Shaping a minibinder to the loops of a cupin barrel

This site posed the problem of covering exposed nonpolar side chains without leaving the polar groups between them short of partners. It belonged to a Cupin 2 conserved barrel domain-containing protein from Thermodesulfobacteriota, and it mixed aromatic rings and prolines with acidic side chains and open loop backbone. The binder was a helical minibinder of 94 residues. All structures and outcomes here were computed, and no affinity was measured.

Target sequence: MSEIKSVGTMQLIDNYDALKYYPTGVEGDLAPMLHGEHLSSHAMIIPPGFYPPHSHPMELLIICVKGSCDIFQGDGSVRGVMNPGSVALVPPNAEIGQEIHGPEPCQILVMVAPTVRTREEFVAMLDKASV

Starting binder sequence: MSRRERRVLRRIEEAERDARKVLRLSAQLQEVWKSPGRRRLPRETREELQELAEGLKKVLEDPEARAAMNPIQYFRLSYAYQTARWYLRRIRPE

Co-folded model of the target and the binder:
């Protein structure tokens, strides 16, 4: 079950691993986490593979917590590596490609600014799309 | 549901099918991309990828379609479009 607890005006998730993950169909599985007034967040489990660069209008902060992945732009000559503990900032509209060499999946936490929708809206849409 | 709304939803459904075609091609294109010394795409495959990319772009840029997409649909269509564009720029025609 999703286990968001209230701590006064704060929200708490005990463990992002215990959240419900939904298949994206393109880049592994995604679990909504917390959605606030200015920031939202989700977790991803991305299997080994090559994920060509793409961009988002929102700013992303990405934290690698398990496995590893290369992050790259363009043809892959501009490249860095994320390991557990690595943090990357992706500006709005910047391209980011990923390559997970494996054999283990890469697990990341993603913070998104600004918040685009409520968690309830996001979950409802994910439930509908998972059919 | 109005006639216009049904037309928009069918357009999105068609784009979803096109996105899946891009993702199937992407798996094959990855092999071409990784092959030593061979970065060429058969003419027929390149033309198909280009047509798919143009179709996806039109739906993604259509305000009515964008308003009707849920965020996962938008993500999948945008991802597929950007994947197709990237391969078209990187793999040379045969």
């Amino acid at each position: 079950m999703s286990e968001i607890k209230s701590v006064g005006t704060m929200q708490l998730i005990d463990n992002y691993d215990a959240l419900k993950y939904y298949p994206t169909g393109v880049e592994g599985d995604l679990a909504p986490m917390l959605h606030g007034e200015h920031l939202s967040s989700h977790a991803m489990i991305i299997p080994p593979g090559f994920y060509p660069p793409h961009s988002h209008p929102m700013e992303l902060l990405i934290i690698c917590v398990k496995g590893s992945c290369d992050i790259f732009q363009g043809d892959g000559s501009v490249r860095g590596v994320m390991n557990p503990g690595s943090v990357a900032l992706v500006p709005p509209n910047a391209e980011i490609g990923q390559e997970i060499h494996g054999p283990e999946p890469c697990q990341i936490l993603v913070m998104v600014a600004p918040t685009v929708r409520t968690r309830e809206e996001f979950v409802a849409m994910l439930d509908k799309a998972s059919v | 549901m109005s006639r216009r709304e049904r037309r928009v939803l069918r357009r999105i459904e068609e784009a979803e099918r096109d996105a899946r075609k891009v993702l199937r091609l992407s798996a094959q294109l990855q092999e071409v991309w990784k092959s030593p010394g061979r970065r060429r795409l058969p003419r027929e495959t390149r033309e198909e990828l280009q047509e798919l990319a143009e179709g996806l772009k039109k739906v993604l840029e259509d305000p009515e379609a964008r308003a009707a997409m849920n965020p996962i649909q938008y993500f999948r269509l945008s991802y597929a479009y950007q994947t197709a564009r990237w391969y078209l720029r990187r793999i040379r025609p045969e």

In the starting model, the binder's first helix reached target Val26, Phe50, Asp75 and Glu99. Its fourth helix ran from the target's helical patch around Met125, past Val26 and His54, to Phe50 and Pro52. Each candidate was compared with the current lead, initially this starting design.

The first candidate, W86L, had a far lower predicted affinity. Binder Trp86 had rested against target Phe50, Pro52 and Pro53 and hydrogen-bonded to the Gly74 backbone. With leucine, the complex could not be modelled with confidence. Leucine has neither the broad face nor the NH of an indole, so the loss of one or both was the likely cause.

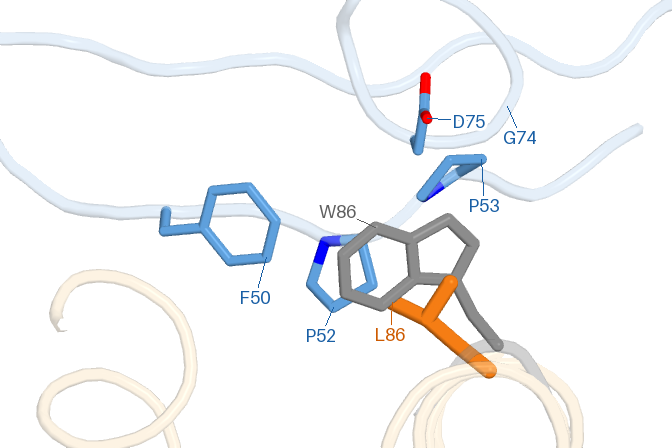
W86L beside target Phe50, Pro52, Pro53 and Gly74, with the old side chain gray, the new one orange and target residues blue. The close-ups each come from a single predicted structure, whose polar contacts are dashed; the text counts only contacts that most of the models share.

F75H/R90F left predicted binding essentially unchanged. Binder Phe75 had lain against target Thr24 and Val26, whereas histidine only grazed Val26, Glu27 and His54. Phe90 took over the arginine's contacts with target Gly74 and Asp75. Small gains and losses elsewhere may have offset one another, and the starting design remained the lead.

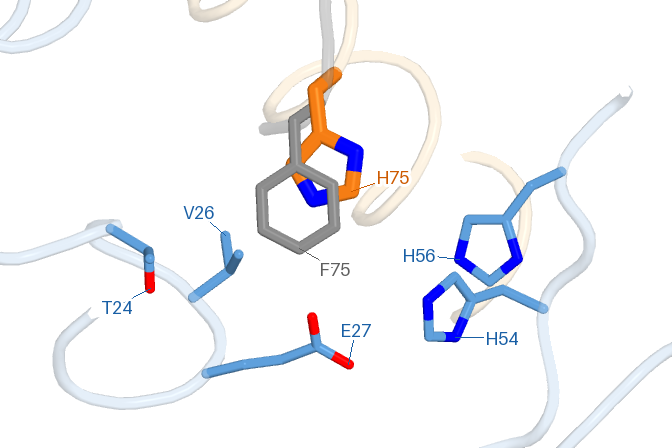
F75H near target Thr24, Val26, Glu27 and His54.

With R90S alone, the predicted effect was neutral. Serine no longer reached target Gly74 and Asp75, while binder Thr83 met target Pro52 and binder Arg89 formed a salt bridge with target Glu95. The contacts of Arg90 appeared dispensable, or at least easily compensated.

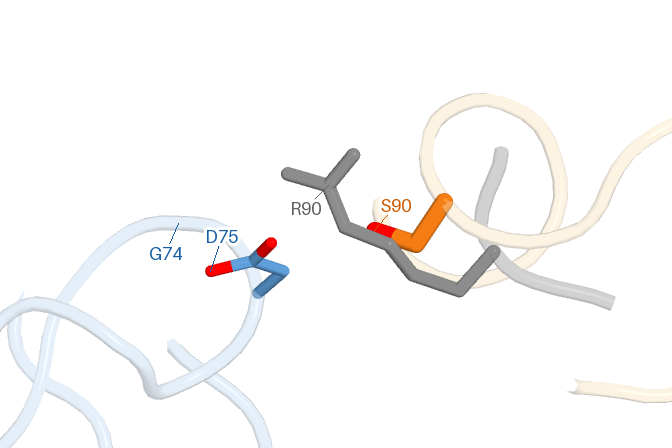
R90S near target Gly74 and Asp75.

N70D/Y79L came out behind in the prediction. Binder position 70 traded contact with target Met125 for a salt bridge to Lys128. Leu79 still touched target Val26 and His54, as tyrosine had, but binder Phe75 lost target Thr24. Leucine may have filled the space less well than a flat ring, although this pair could not separate the two substitutions.

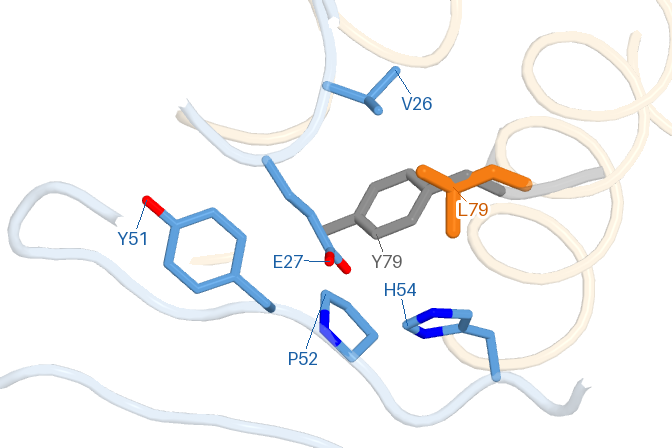
Y79L near target Val26, Glu27 and His54.

Q82A reduced predicted binding. Binder Gln82 had leaned on target His54 and hydrogen-bonded to both the backbone and the side chain of Ser55. Alanine kept the His54 contact, but a methyl group cannot make those bonds, and their loss probably explained the result.

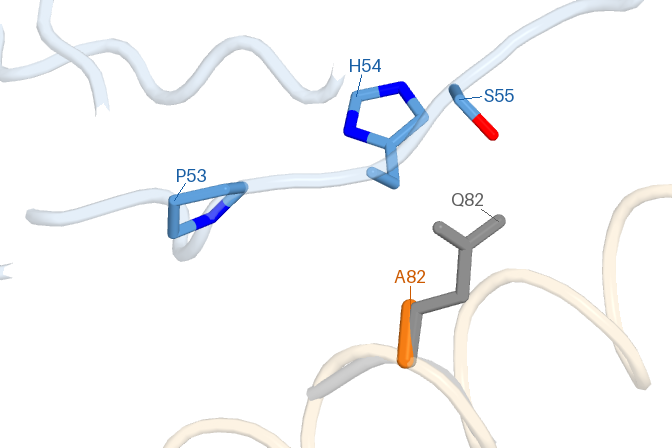
Q82A beside target Pro53, His54 and Ser55.

For E54A/F75Y, predicted affinity was higher, and this candidate became the current lead. Binder position 54, in the second helix, made no lasting contact as either residue. Tyr75 kept the ring against target Thr24 and Val26 and added a hydrogen bond to Glu27, a natural acceptor for its hydroxyl. Binder Tyr79 also gained contact with that glutamate, and the Arg89 bridge to target Glu95 appeared. The tyrosine offered the more visible explanation, but neither substitution was tested alone.

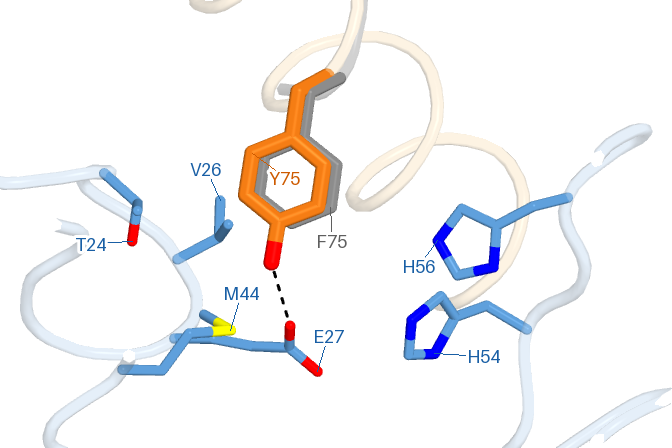
F75Y among target Thr24, Val26, Glu27 and His54.

The predicted effect of W33Y/Q82S was negative. Binder Trp33 had lain against target Phe50 and Asp75, and tyrosine replaced that packing with a hydrogen bond to the Asp75 backbone. Ser82 touched target His54 but lost the bonds to Ser55. Either change could have been responsible.

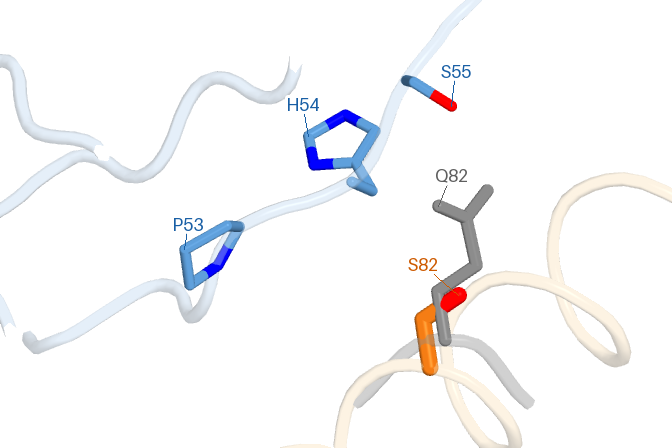
Q82S, from the W33Y/Q82S pair, beside target His54 and Ser55.

Q82S by itself also lowered predicted affinity, so it was sufficient for a loss. Once more the contact with target His54 survived and the bonds to Ser55 did not. Taken with the alanine result, this suggested that a polar group at binder position 82 needed the reach of glutamine to be useful.

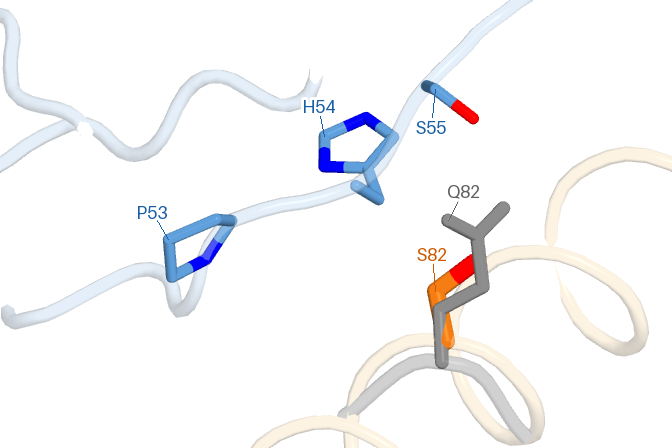
Q82S alone, with target Pro53, His54 and Ser55.

Y79K/R89K/R90A fell behind the current lead in the prediction. Binder Lys79 touched target Val26, formed a salt bridge with Glu27 and hydrogen-bonded to His54, where tyrosine had packed against each. Lys89 lost the bridge to target Glu95, and Ala90 lost Gly74. Since shortening Arg90 had been tolerated earlier, suspicion fell on the lysines. Exposed polar contacts compete with water and may have been a poor exchange for a ring.

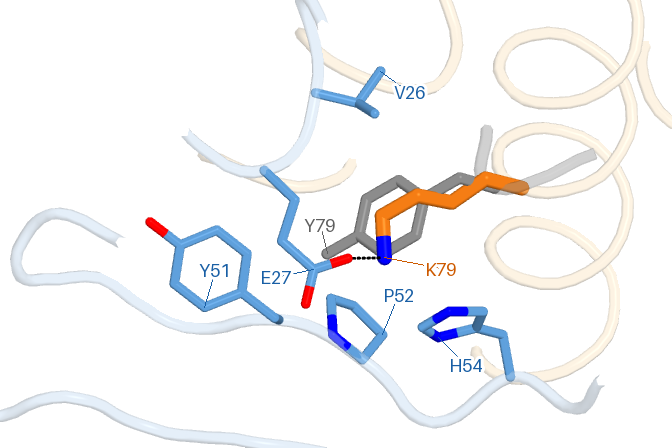
Y79K near target Val26, Glu27 and His54.

Predicted binding was reduced with W33H/N70T. Binder His33 preserved the contacts with target Phe50 and Asp75 and added a bond to the Asp75 backbone, while Thr70 let go of target Met125. The smaller ring or the lost methionine contact could have accounted for the decline.

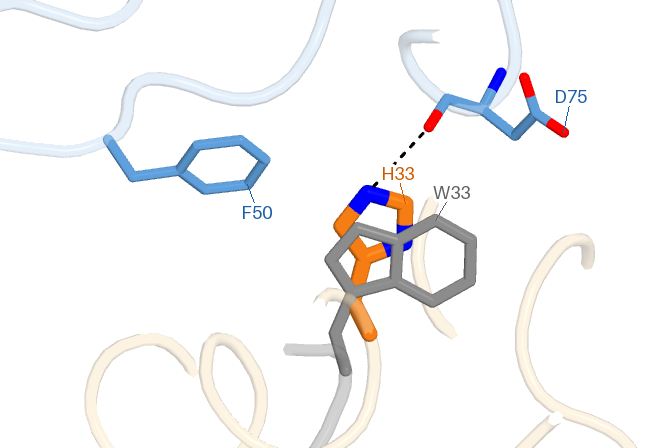
W33H beside target Phe50 and Asp75.

W33Y/R76Q came out level in the prediction and was not carried forward. This time binder Tyr33 retained target Phe50 while bonding to the Asp75 backbone. Gln76 kept the arginine's contacts with target Thr24 and Val26 and hydrogen-bonded to the Thr24 backbone. Unless opposing effects cancelled, neither the tryptophan nor the positive charge was essential.

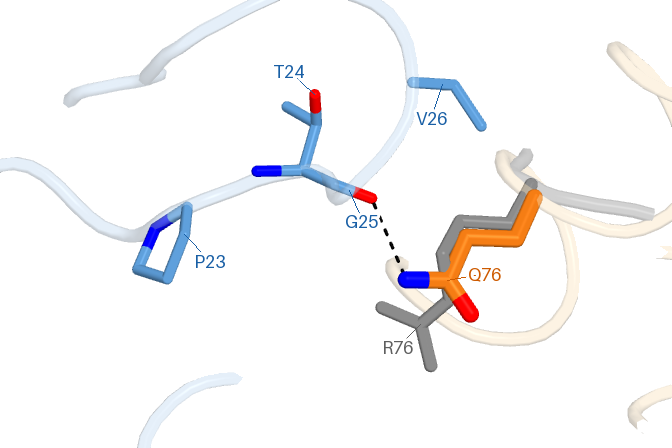
R76Q along target Thr24, Gly25 and Val26.

Q30I/W86F had a negative predicted effect. Binder Ile30 touched target Phe50 as glutamine had. Phe86 still covered target Phe50, Pro52 and Pro53, but had no donor for the Gly74 backbone. That phenylalanine held the pose where leucine had not suggested that an aromatic face mattered, with the indole supplying something more. Ile30 may have shared the blame.

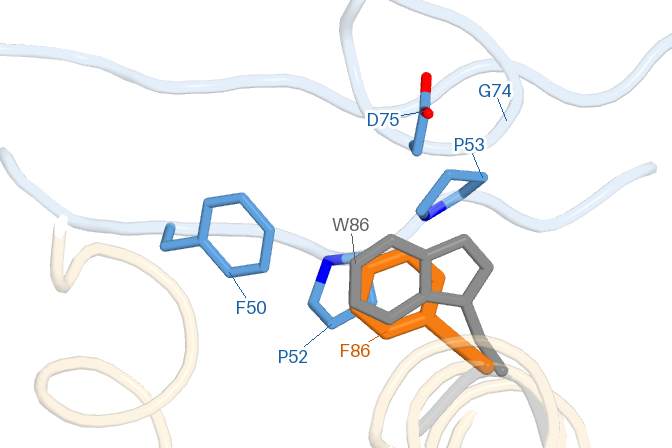
W86F against target Phe50, Pro52, Pro53 and Gly74.

N70D alone made no appreciable difference to predicted affinity. Binder Asp70 sat against target Met125 just as asparagine had, without the Lys128 bridge seen earlier. This pointed to Y79L as the likelier liability in the N70D/Y79L pair, although the lead had changed in between.

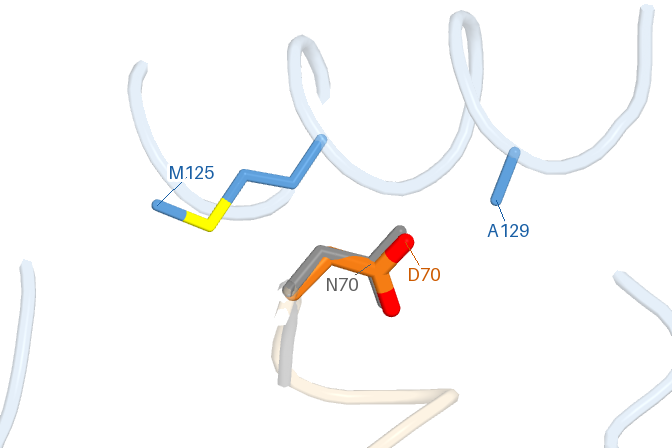
N70D near target Met125 and Ala129.

With L23M/W33F/P71M, predicted affinity was lower. Binder Met23 kept target Val26, and Met71 kept target Arg117, Phe122 and Met125, but Phe33 lost both Phe50 and Asp75. Unlike the other rings tried at position 33, phenylalanine had no polar group to offer. Removing the proline at the start of the fourth helix might also have loosened the local geometry.

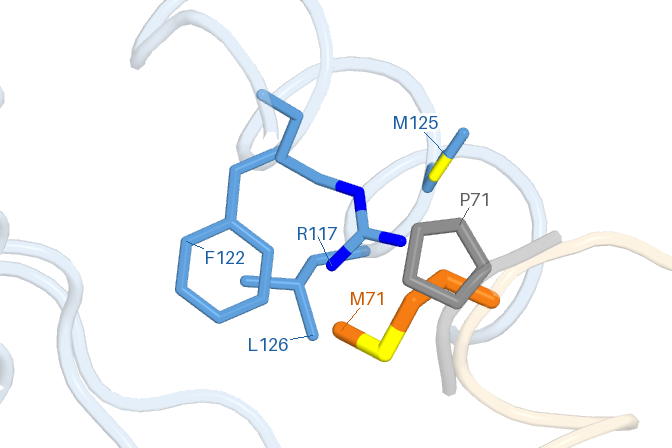
P71M near target Arg117, Phe122, Met125 and Leu126.

S26R improved predicted binding and gave a new lead. Binder Ser26 had made no persistent contact, whereas arginine reached from the first helix to hydrogen-bond with the backbone of target Val26. A long donor side chain suits an exposed loop carbonyl, and this new link was the probable source of the gain. Elsewhere, binder Pro71 shifted from target Phe122 to Val116, and binder Arg76 bonded to the target Thr24 backbone. The Arg89 bridge to target Glu95 disappeared, suggesting that it was not needed.

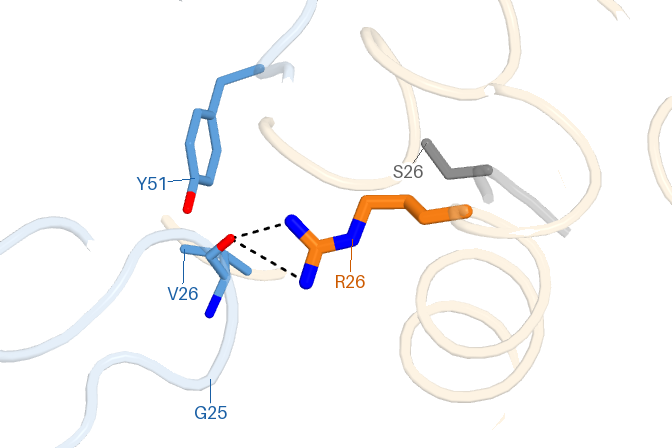
S26R near target Gly25, Val26 and Tyr51.

P71M/R76N/Y87F came out far behind in the prediction. Binder Met71 touched target Val116 and Phe122 but gave up Arg117 and Met125. Asn76 kept the arginine's contacts, and Phe87 added target Phe50 to Pro52. Further along the interface, binder Tyr75 lost packing with target Thr24 and Glu27, and binder Gln82 lost its bond to the Ser55 side chain. The fourth helix may have been reseated, though no single substitution could be held responsible.

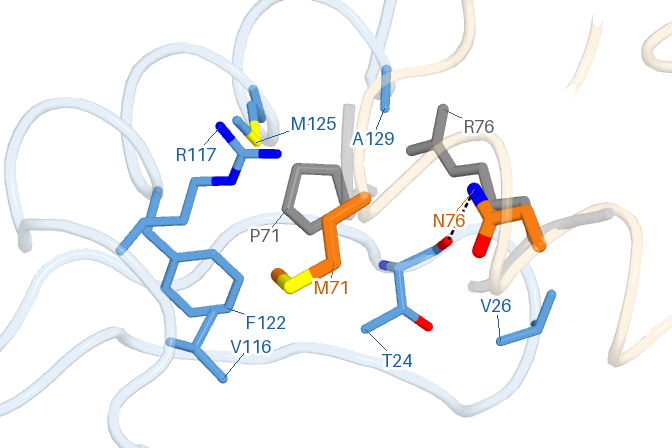
R76N and P71M with target Thr24, Val26, Val116, Arg117, Phe122 and Met125.

K34L/Y79A/Y87F sharply reduced predicted binding, and the model gave no reliable placement for the binder. In the lead, binder Lys34 had touched target Phe50 and paired with Glu99, Tyr79 had covered target Val26, Glu27 and His54, and Tyr87 had met target Pro52. Removing a charge pair, a central ring and a hydroxyl together was probably too much, but their shares were unresolved.

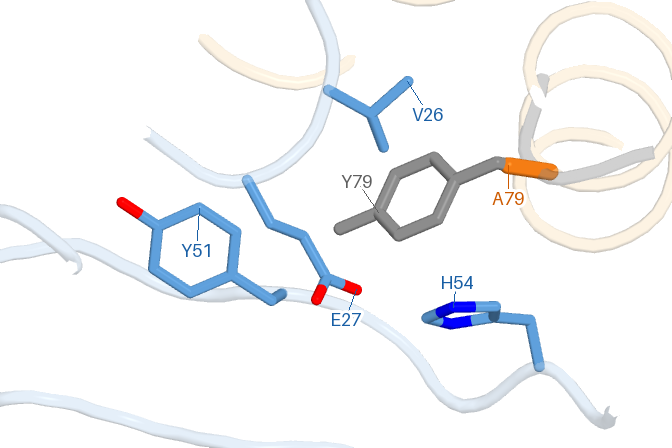
Y79A near target Val26, Glu27, Tyr51 and His54.

L23V/N70D/R76Q had a positive predicted effect and became the lead. Binder Val23 still touched target Val26, and Asp70 still touched target Met125. Gln76 kept the bond to the target Thr24 backbone but no longer lay against Val26. Binder Gln30 gained a bond to the target Phe50 backbone, and binder Thr83 met target Pro52. The smaller side chains may have let the helices settle closer. However, N70D and R76Q had each appeared in neutral candidates and L23V was never isolated, so the contacts did not fully explain the gain.

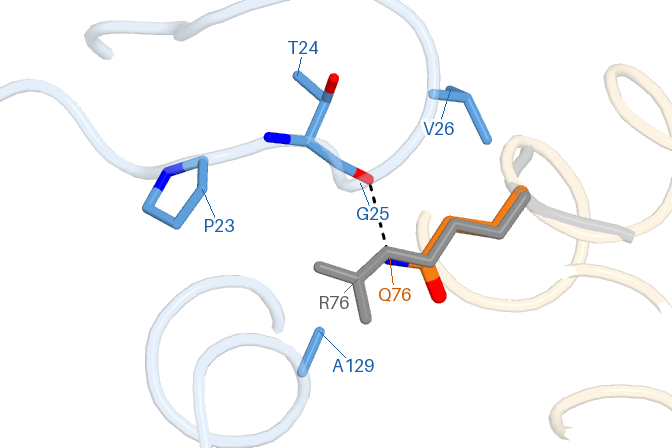
R76Q beside target Pro23, Thr24, Gly25 and Val26.

That candidate was the best overall, carrying L23V/S26R/E54A/N70D/F75Y/R76Q. Its predicted affinity was far higher than that of the starting design, and its interface was modelled with confidence.

Final binder sequence: MSRRERRVLRRIEEAERDARKVVRLRAQLQEVWKSPGRRRLPRETREELQELAAGLKKVLEDPEARAAMDPIQYYQLSYAYQTARWYLRRIRPE

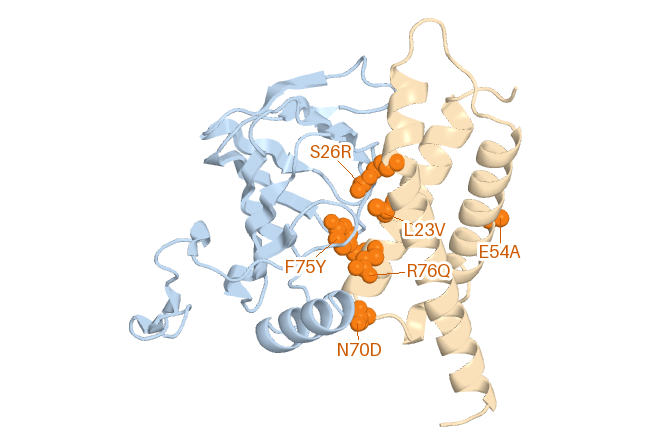
The final complex, with the target pale blue, the binder pale orange and the side chains that differ from the start as orange spheres.

The predictions favored a binder that laid rings over this target's nonpolar surface and reached its loops with well-placed hydrogen bonds. The clearest support, from single substitutions, was for binder Trp86 over target Phe50, Pro52 and Pro53, binder Gln82 at target Ser55, and binder Arg26 at the target Val26 backbone. Combined substitutions supported tyrosines at binder positions 75 and 79, against target Val26 and Glu27, and a ring with a hydrogen-bond donor at position 33. More tentatively, they favored keeping binder Pro71 against the target's helical patch and binder Lys34 opposite target Glu99.

Binder position 90 was permissive, position 70 accepted asparagine or aspartate, and position 76 accepted arginine or glutamine. The changes to avoid, on these predictions, were shrinking Trp86, shortening Gln82 and probably removing the ring at position 79, even for a side chain that could form a new salt bridge.